# Tuning a minibinder against an Aspergillus But2 domain protein

Our target was the ubiquitin 3 binding protein But2 C-terminal domain-containing protein from Aspergillus: MFKSLGILVSLLLSTTIAAPSLTSSARRSCSTAFPWTIDTLSAATPDTPSIGHEFTLARSGNPLNNTVISAITFFIPDNAYGCNLNIQIPILAANQIASGASSALFWSTAPWDNYNNLPTWNNPPAITTNVGSFNFPTVAVTSPYTTTISSSSCANTLSYLVELSSWQGAAGSVDFNAQNGLGFTVIYNC

We started from this 94-residue minibinder: MTYEEYKKEAAGYPLSREVLAFLKEKGIDAHDFANPNGEYAGKDVKASLIVSTDMSKADLKKLLEEKFGDKVSVNYRFKSEKDGKNRYAVFVKE

Structure prediction before any mutation:
């Protein structure tokens, strides 16, 4: 009896495989881009560039001189389509990557010159438009997750400026390295 | 990292100075450029540069491959409004 139900379940899975797992193996698989650079811009050092892989945001109540924002850039190959900016969040302890008011706004930007004029607080990337938001977790995260922040057409350079929301009444901070299954990706060609 | 730390890291790529010297010999502006996120940019990179040139991606790649072999990656970034030249990220593996 139960063996016949097991066979029927297998047949149903085979039927659903025809629908859900059909020729999906023949479909293009998504590609992933990781940040090329993350530049931090600090009001406290407004003419000093900073480039690396550390993502840092800060906002204090006063003065704005303590504000830190981050600029992220990605390489995208020619003829790519369907670019989605995501953030990956692993298992985290409380306050491991963010404290206080940790809601952030994401802006697309014009590309900046990595050649000899890195961005600074006084010479930031030119903002194009608001593309999304994300609340960085301050409480423990018990299961990993990924969130889509923005969807756009692709370009060979995708670049973003990120700041803690100015509507938050309290100070906040975010700080982490863009590694370890924690950080930003652009998924494309899905 | 500070810009000084970044420049020190960029100078640490074993092949970047040779690629720079070759490009300078050809009259092509470039500078070494650290890949601060090595996990995301790939592991076998021996040179990492920003190149500024009027050359097409294909012509720049061909030029570099003639000297450095087929492990050259030329990645178009954008055309700079400052000087009208293309910006490329160039990596050389092994």
């Amino acid at each position: 009896m139960f063996k016949s139900l097991g066979i029927l379940v297998s047949l149903l899975l085979s039927t659903t495989i025809a629908a859900p797992s059909l020729t999906s193996s023949a479909r293009r698989s998504c590609s992933t881009a990781f940040p090329w650079t993350i530049d931090t811009l600090s009001a406290a050092t407004p003419d000093t560039p900073s480039i690396g892989h550390e993502f840092t945001l800060a906002r204090s109540g006063n003065p704005l001189n303590n504000t830190v924002i981050s600029a992220i850039t990605f390489f995208i190959p020619d003829n790519a389509y369907g670019c989605n900016l995501n953030i990956q969040i692993p298992i985290l302890a409380a306050n491991q990557i963010a404290s206080g008011a940790s809601s952030a706004l994401f802006w697309s930007t014009a590309p900046w010159d990595n050649y000899n004029n890195l961005p600074t607080w006084n010479n930031p990337p030119a903002i194009t438009t608001n593309v999304g938001s994300f609340n960085f977790p301050t409480v423990a995260v018990t299961s990993p997750y990924t969130t889509t922040i923005s969807s756009s057409s692709c370009a060979n350079t995708l670049s973003y400026l990120v700041e803690l929301s100015s509507w938050q009444g309290a100070a906040g901070s975010v700080d982490f390295n863009a590694q370890n299954g924690l950080g930003f990706t652009v998924i494309y060609n899905c | 990292m500070t810009y000084e730390e970044y420049k020190k890291e960029a100078a640490g790529y074993p092949l970047s100075r040779e690629v720079l010297a070759f490009l300078k010999e050809k009259g092509i502006d470039a500078h070494d450029f650290a890949n601060p996120n090595g996990e995301y940019a790939g592991k076998d990179v021996k040179a990492s540069l920003i190149v500024s040139t009027d050359m097409s991606k294909a012509d720049l790649k061909k030029l570099l491959e003639e000297k450095f072999g087929d492990k050259v990656s030329v990645n178009y970034r954008f055309k700079s409004e400052k000087d009208g030249k293309n910006r490329y990220a160039v990596f050389v593996k092994e």

The site combined target strands carrying Trp36, Thr37, Phe75 and Thr157 with loops that included Pro49 to His53 and Pro111 to Leu118. Every structure and binding verdict here was computed, not measured.

## Glutamate in place of Lys82

Following this loop mutation, the binder was predicted to bind less tightly. Lys82 had only grazed the target's Asp113 and Asn117. Glutamate hydrogen-bonded to Asn117 but put a negative charge beside Asp113, and repulsion probably outweighed the new bond. The starting sequence remained our working design.

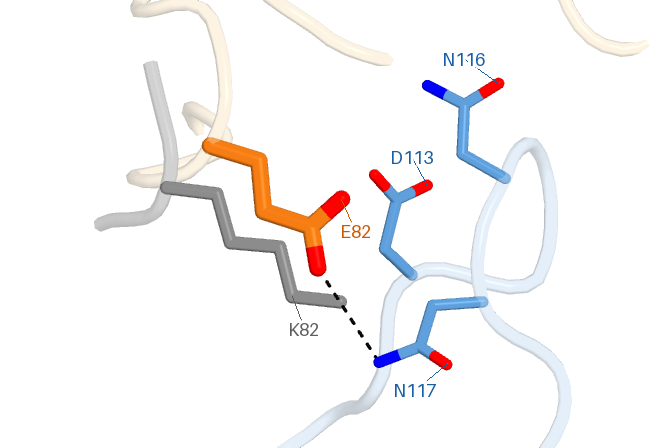
Glutamate in place of Lys82 near target Asp113 and Asn117, with the old side chain gray, the new one orange and target residues blue. Throughout, dashed lines are the polar contacts of just the one model drawn; the text goes by what most predictions agree on, which may be fewer bonds.

## Valine in place of Ala30, serine in place of Asn37, tyrosine in place of Glu39 and glutamate in place of Tyr40

This variant's predicted binding was far weaker than the working design's. Ala30, on the first strand, had brushed the target's Tyr115. Of the three loop residues, only Asn37 had made steady contact, with the target's His53. No reliable pose emerged, so we could not assign blame.

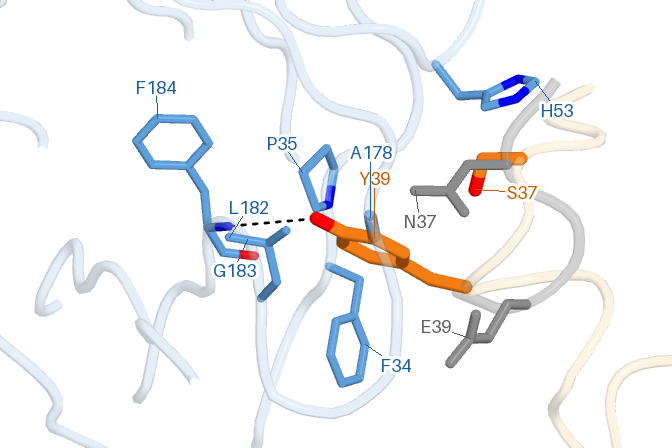
Serine in place of Asn37 and tyrosine in place of Glu39, with target residues including Phe34 and His53.

## Phenylalanine in place of Tyr6, leucine in place of His31, methionine in place of Asp32 and aspartate in place of Ser73

Together, these mutations seemed to help predicted binding, and gave us a new working design. In the first helix, Tyr6 had rested on the target's Ile51. Phenylalanine, lacking the hydroxyl, also reached Thr37, Gly52 and His53. Leu31, on the first strand, still lay against the target's Tyr115 but gave up histidine's hydrogen bonds to the backbone of Asn114 and Tyr115. In the shifted pose, the binder's Tyr3 made those bonds instead.

Positions 32 and 73 had no steady contact before or after. The wider packing may have helped, but this step isolated no single mutation.

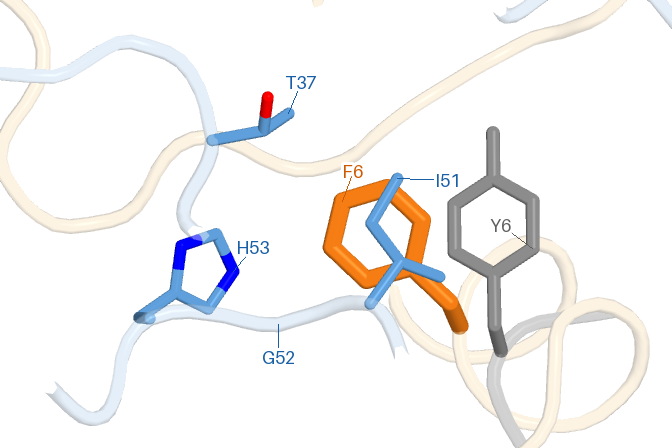
Phenylalanine in place of Tyr6, with target Thr37, Ile51, Gly52 and His53.

## Tyrosine in place of Ser80

Modelled binding under this mutation was severely impaired. Ser80, on the third strand, had hydrogen-bonded to the target's Asp113, and the variant found no convincing pose. Perhaps a large ring could not fit where the small hydroxyl had.

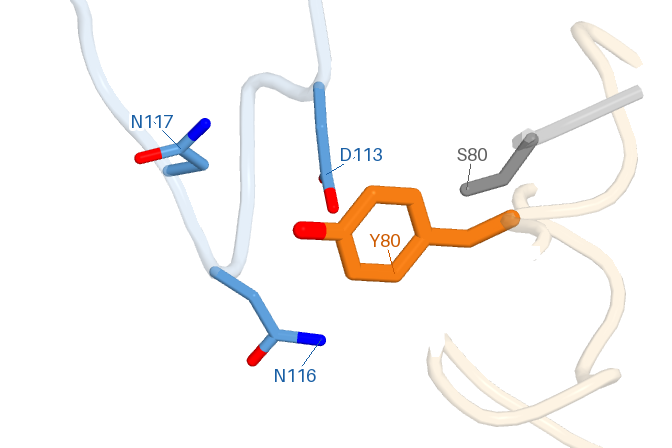
Tyrosine in place of Ser80, with target Asp113, Asn116 and Asn117.

## Tyrosine in place of Arg87

Per the model, binding moved sharply downward. From the fourth strand, Arg87 had formed a salt bridge with the target's Asp113 while lying against Tyr115. The variant could not be placed with confidence, plausibly because tyrosine can pack but cannot supply the charge.

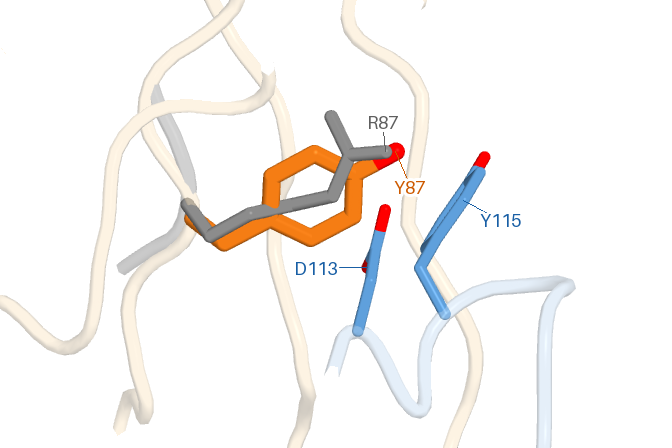
Tyrosine in place of Arg87, laid onto the earlier pose, with target Asp113 and Tyr115.

## Glutamate in place of Asn37, isoleucine in place of Glu39, glutamine in place of Ser80 and phenylalanine in place of Arg87

After these mutations, the binder was expected to hold the target far less tightly, and no dependable pose appeared. In the loop, Asn37 had skimmed the target's Phe34 and Glu39 had leaned on it. Ser80 and Arg87 had both engaged the target's Asp113. Replacing that pair was a likely cause, given the two preceding steps, though the loop mutations may have contributed.

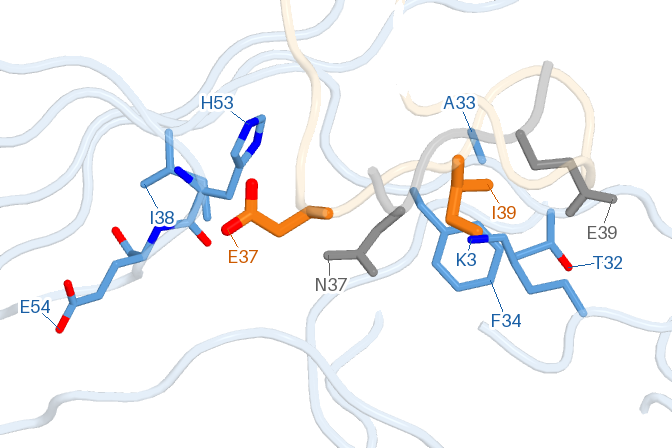
Glutamate in place of Asn37 and isoleucine in place of Glu39, laid onto the earlier pose, with target residues including Phe34 and His53.

## Histidine in place of Phe33

For this loop variant, computed binding was weaker than the working design's. Phe33 had packed against the target's Asn114, and histidine added Trp36 and Thr37. But the pose moved, and the binder's Tyr3 lost its hydrogen bonds to the target's backbone. A more polar ring may have suited this surface less well, despite touching more of it.

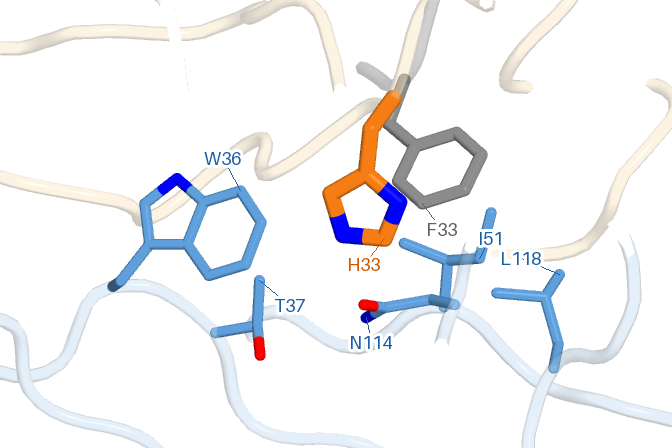
Histidine in place of Phe33, with the old binder laid onto the new pose, near target Trp36, Thr37 and Asn114.

## Arginine in place of Glu9, isoleucine in place of Glu39, asparagine in place of Ser48 and tyrosine in place of Phe91

This combination seemed to hurt predicted binding badly. Arg9, in the first helix, lost glutamate's hydrogen bond to the target's His53, and Ile39 no longer touched the target's Phe34. On the strands, Asn48 only grazed the target's Trp36, which serine had hydrogen-bonded, while Tyr91 kept Trp36 but lost Phe75. The pose shifted too, and we could not apportion the loss.

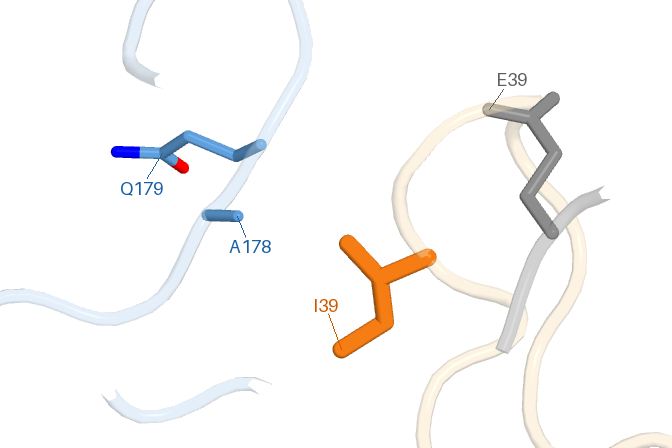
Isoleucine in place of Glu39, with the old binder laid onto the new pose, near target Ala178 and Gln179.

## Lysine in place of Met1, asparagine in place of Phe6, glutamate in place of Phe78 and tryptophan in place of Arg87

Predicted binding under these mutations was impaired, and the pose changed. Lys1 kept the hydrogen bonds to the target's Ser50 and Ile51, which used the binder's backbone. Asn6 retained only Ile51 from phenylalanine's patch. On the third strand, Glu78 kept the target's Pro111 but lost Trp112 and Asp113. Trp87 touched that aspartate without a salt bridge. Lost aromatic packing and lost charge pairing could each have mattered.

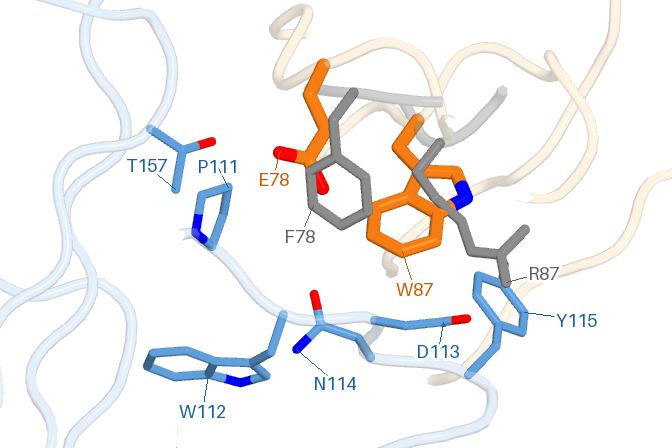
Tryptophan in place of Arg87 and glutamate in place of Phe78, with target residues including Pro111, Trp112, Asp113 and Tyr115.

## Alanine in place of Ser48

In the model, binding moved upward, and this became the working design. Ser48, on the second strand, had packed against and hydrogen-bonded to the target's Trp36, whereas alanine made no steady contact. The binder's Phe33 gained the target's Thr37 and Ile51, but Tyr3 lost hydrogen bonds, so the contacts offered no clear explanation. Possibly a small nonpolar group sat more comfortably beside the indole ring.

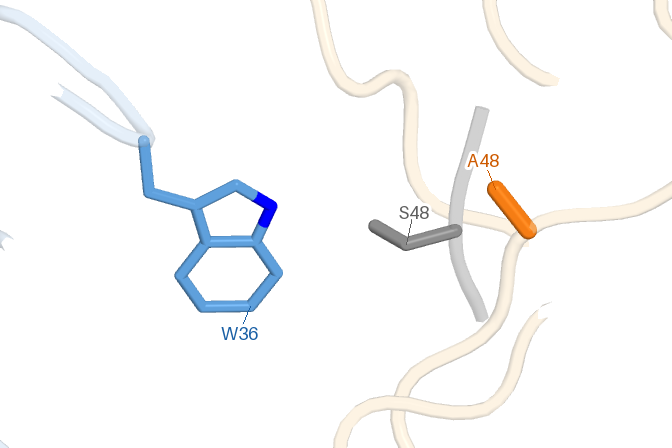
Alanine in place of Ser48, with target Trp36.

## Tryptophan in place of Arg77

With this mutation, the binder was predicted to bind more tightly, and we carried it forward. Arg77, on the third strand, had touched the target's Trp36 and hydrogen-bonded to Asn114 and, through its backbone, Thr157. Tryptophan instead packed against Thr73, Phe75, Asn114 and Thr157, and the binder's Tyr3 regained its hydrogen bonds. A broad ring probably covered this uncharged patch better than a flexible, charged chain.

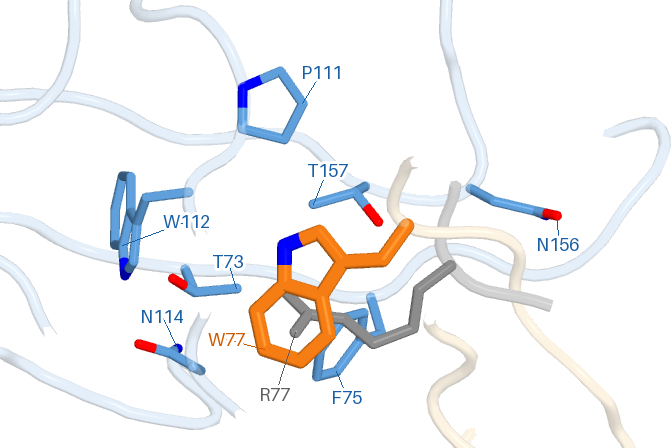
Tryptophan in place of Arg77, with target residues including Thr73, Phe75, Asn114 and Thr157.

## Asparagine in place of Ala89

This variant's modelled binding was much weaker than the working design's. Ala89, on the fourth strand, had rested on the target's Phe75. Asparagine made no steady contact, and the binder's Tyr40 also left that ring. A larger, polar amide was probably a poor match for this hydrophobic spot.

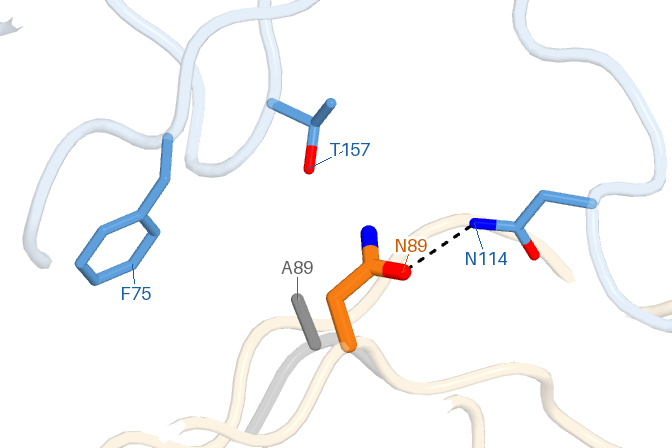
Asparagine in place of Ala89, with target Phe75, Asn114 and Thr157.

## Isoleucine in place of Ala30

This mutation appeared to harm predicted binding greatly. Alanine's slight contact with the target's Tyr115 vanished, the pose shifted, and the binder's Met1 and Tyr3 lost hydrogen bonds. Since valine here had also been part of a much weaker variant, branched bulk may have disturbed how the binder sat.

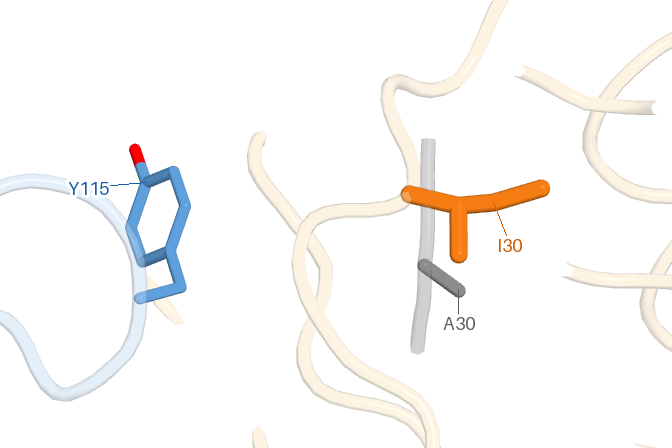
Isoleucine in place of Ala30, with target Tyr115.

## Glycine in place of Tyr76

Computed binding under this mutation was impaired. The backbone of Tyr76 had hydrogen-bonded to the target's Asn156 and Thr157, while glycine merely brushed Asp78 and Asn156. Glycine can form the same backbone bonds, so its flexibility may have loosened the third strand.

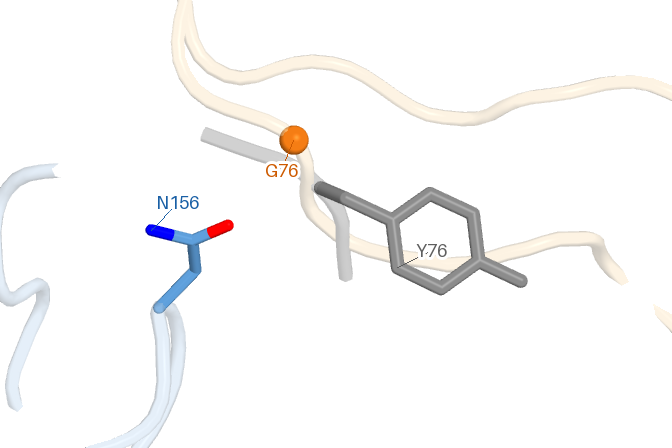
Glycine in place of Tyr76, with target Asn156.

## Leucine in place of Phe91

According to the model, binding fell steeply. From the fourth strand, Phe91 had spanned the target's Trp36 and Phe75. Leucine reached only Phe75, and the binder's Asn75 lost contacts too. Greasiness alone was apparently not enough without the ring's reach.

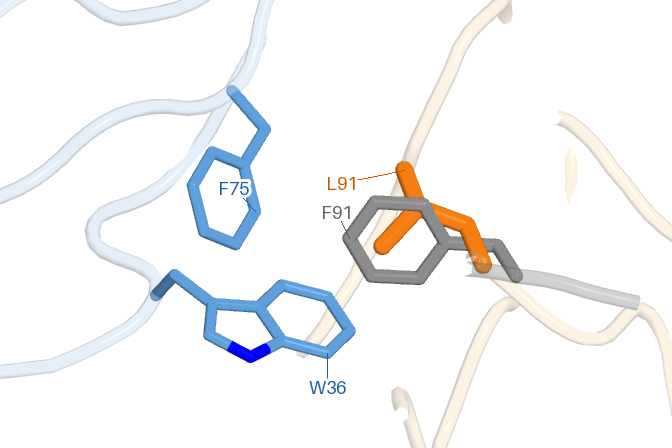
Leucine in place of Phe91, with target Trp36 and Phe75.

## What this target wants from a binder

The best design carried Phe6, Leu31, Met32, Ala48, Asp73 and Trp77: MTYEEFKKEAAGYPLSREVLAFLKEKGIDALMFANPNGEYAGKDVKAALIVSTDMSKADLKKLLEEKFGDKVDVNYWFKSEKDGKNRYAVFVKE

Its modelled interface was confident, and its predicted binding far exceeded that of the start.

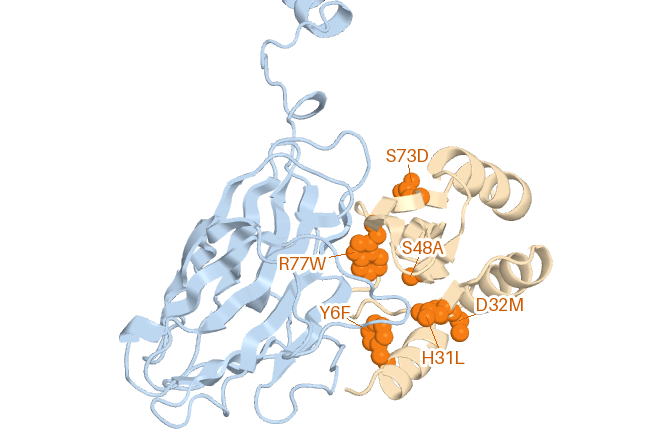
The final complex, with the target pale blue, the binder pale orange and the mutated side chains as orange spheres.

The predictions favored aromatic cover around the target's Trp36 and Phe75, supplied by the binder's Phe33, Trp77 and Phe91. Small alanines suited positions 48 and 89, both of which touched these rings in the final model. At the target's Asp113, the predictions favored the binder's Arg87 for its charge and Ser80 for its small hydroxyl.

The binder's Tyr3, Phe6 and Phe78 contacted the target's loops, and its Tyr76 made backbone hydrogen bonds, though of these only position 76 was tested alone. The predictions argued against an acid at binder position 82, bulk at 30 or 80, added polarity at 33 or 89, and glycine at 76.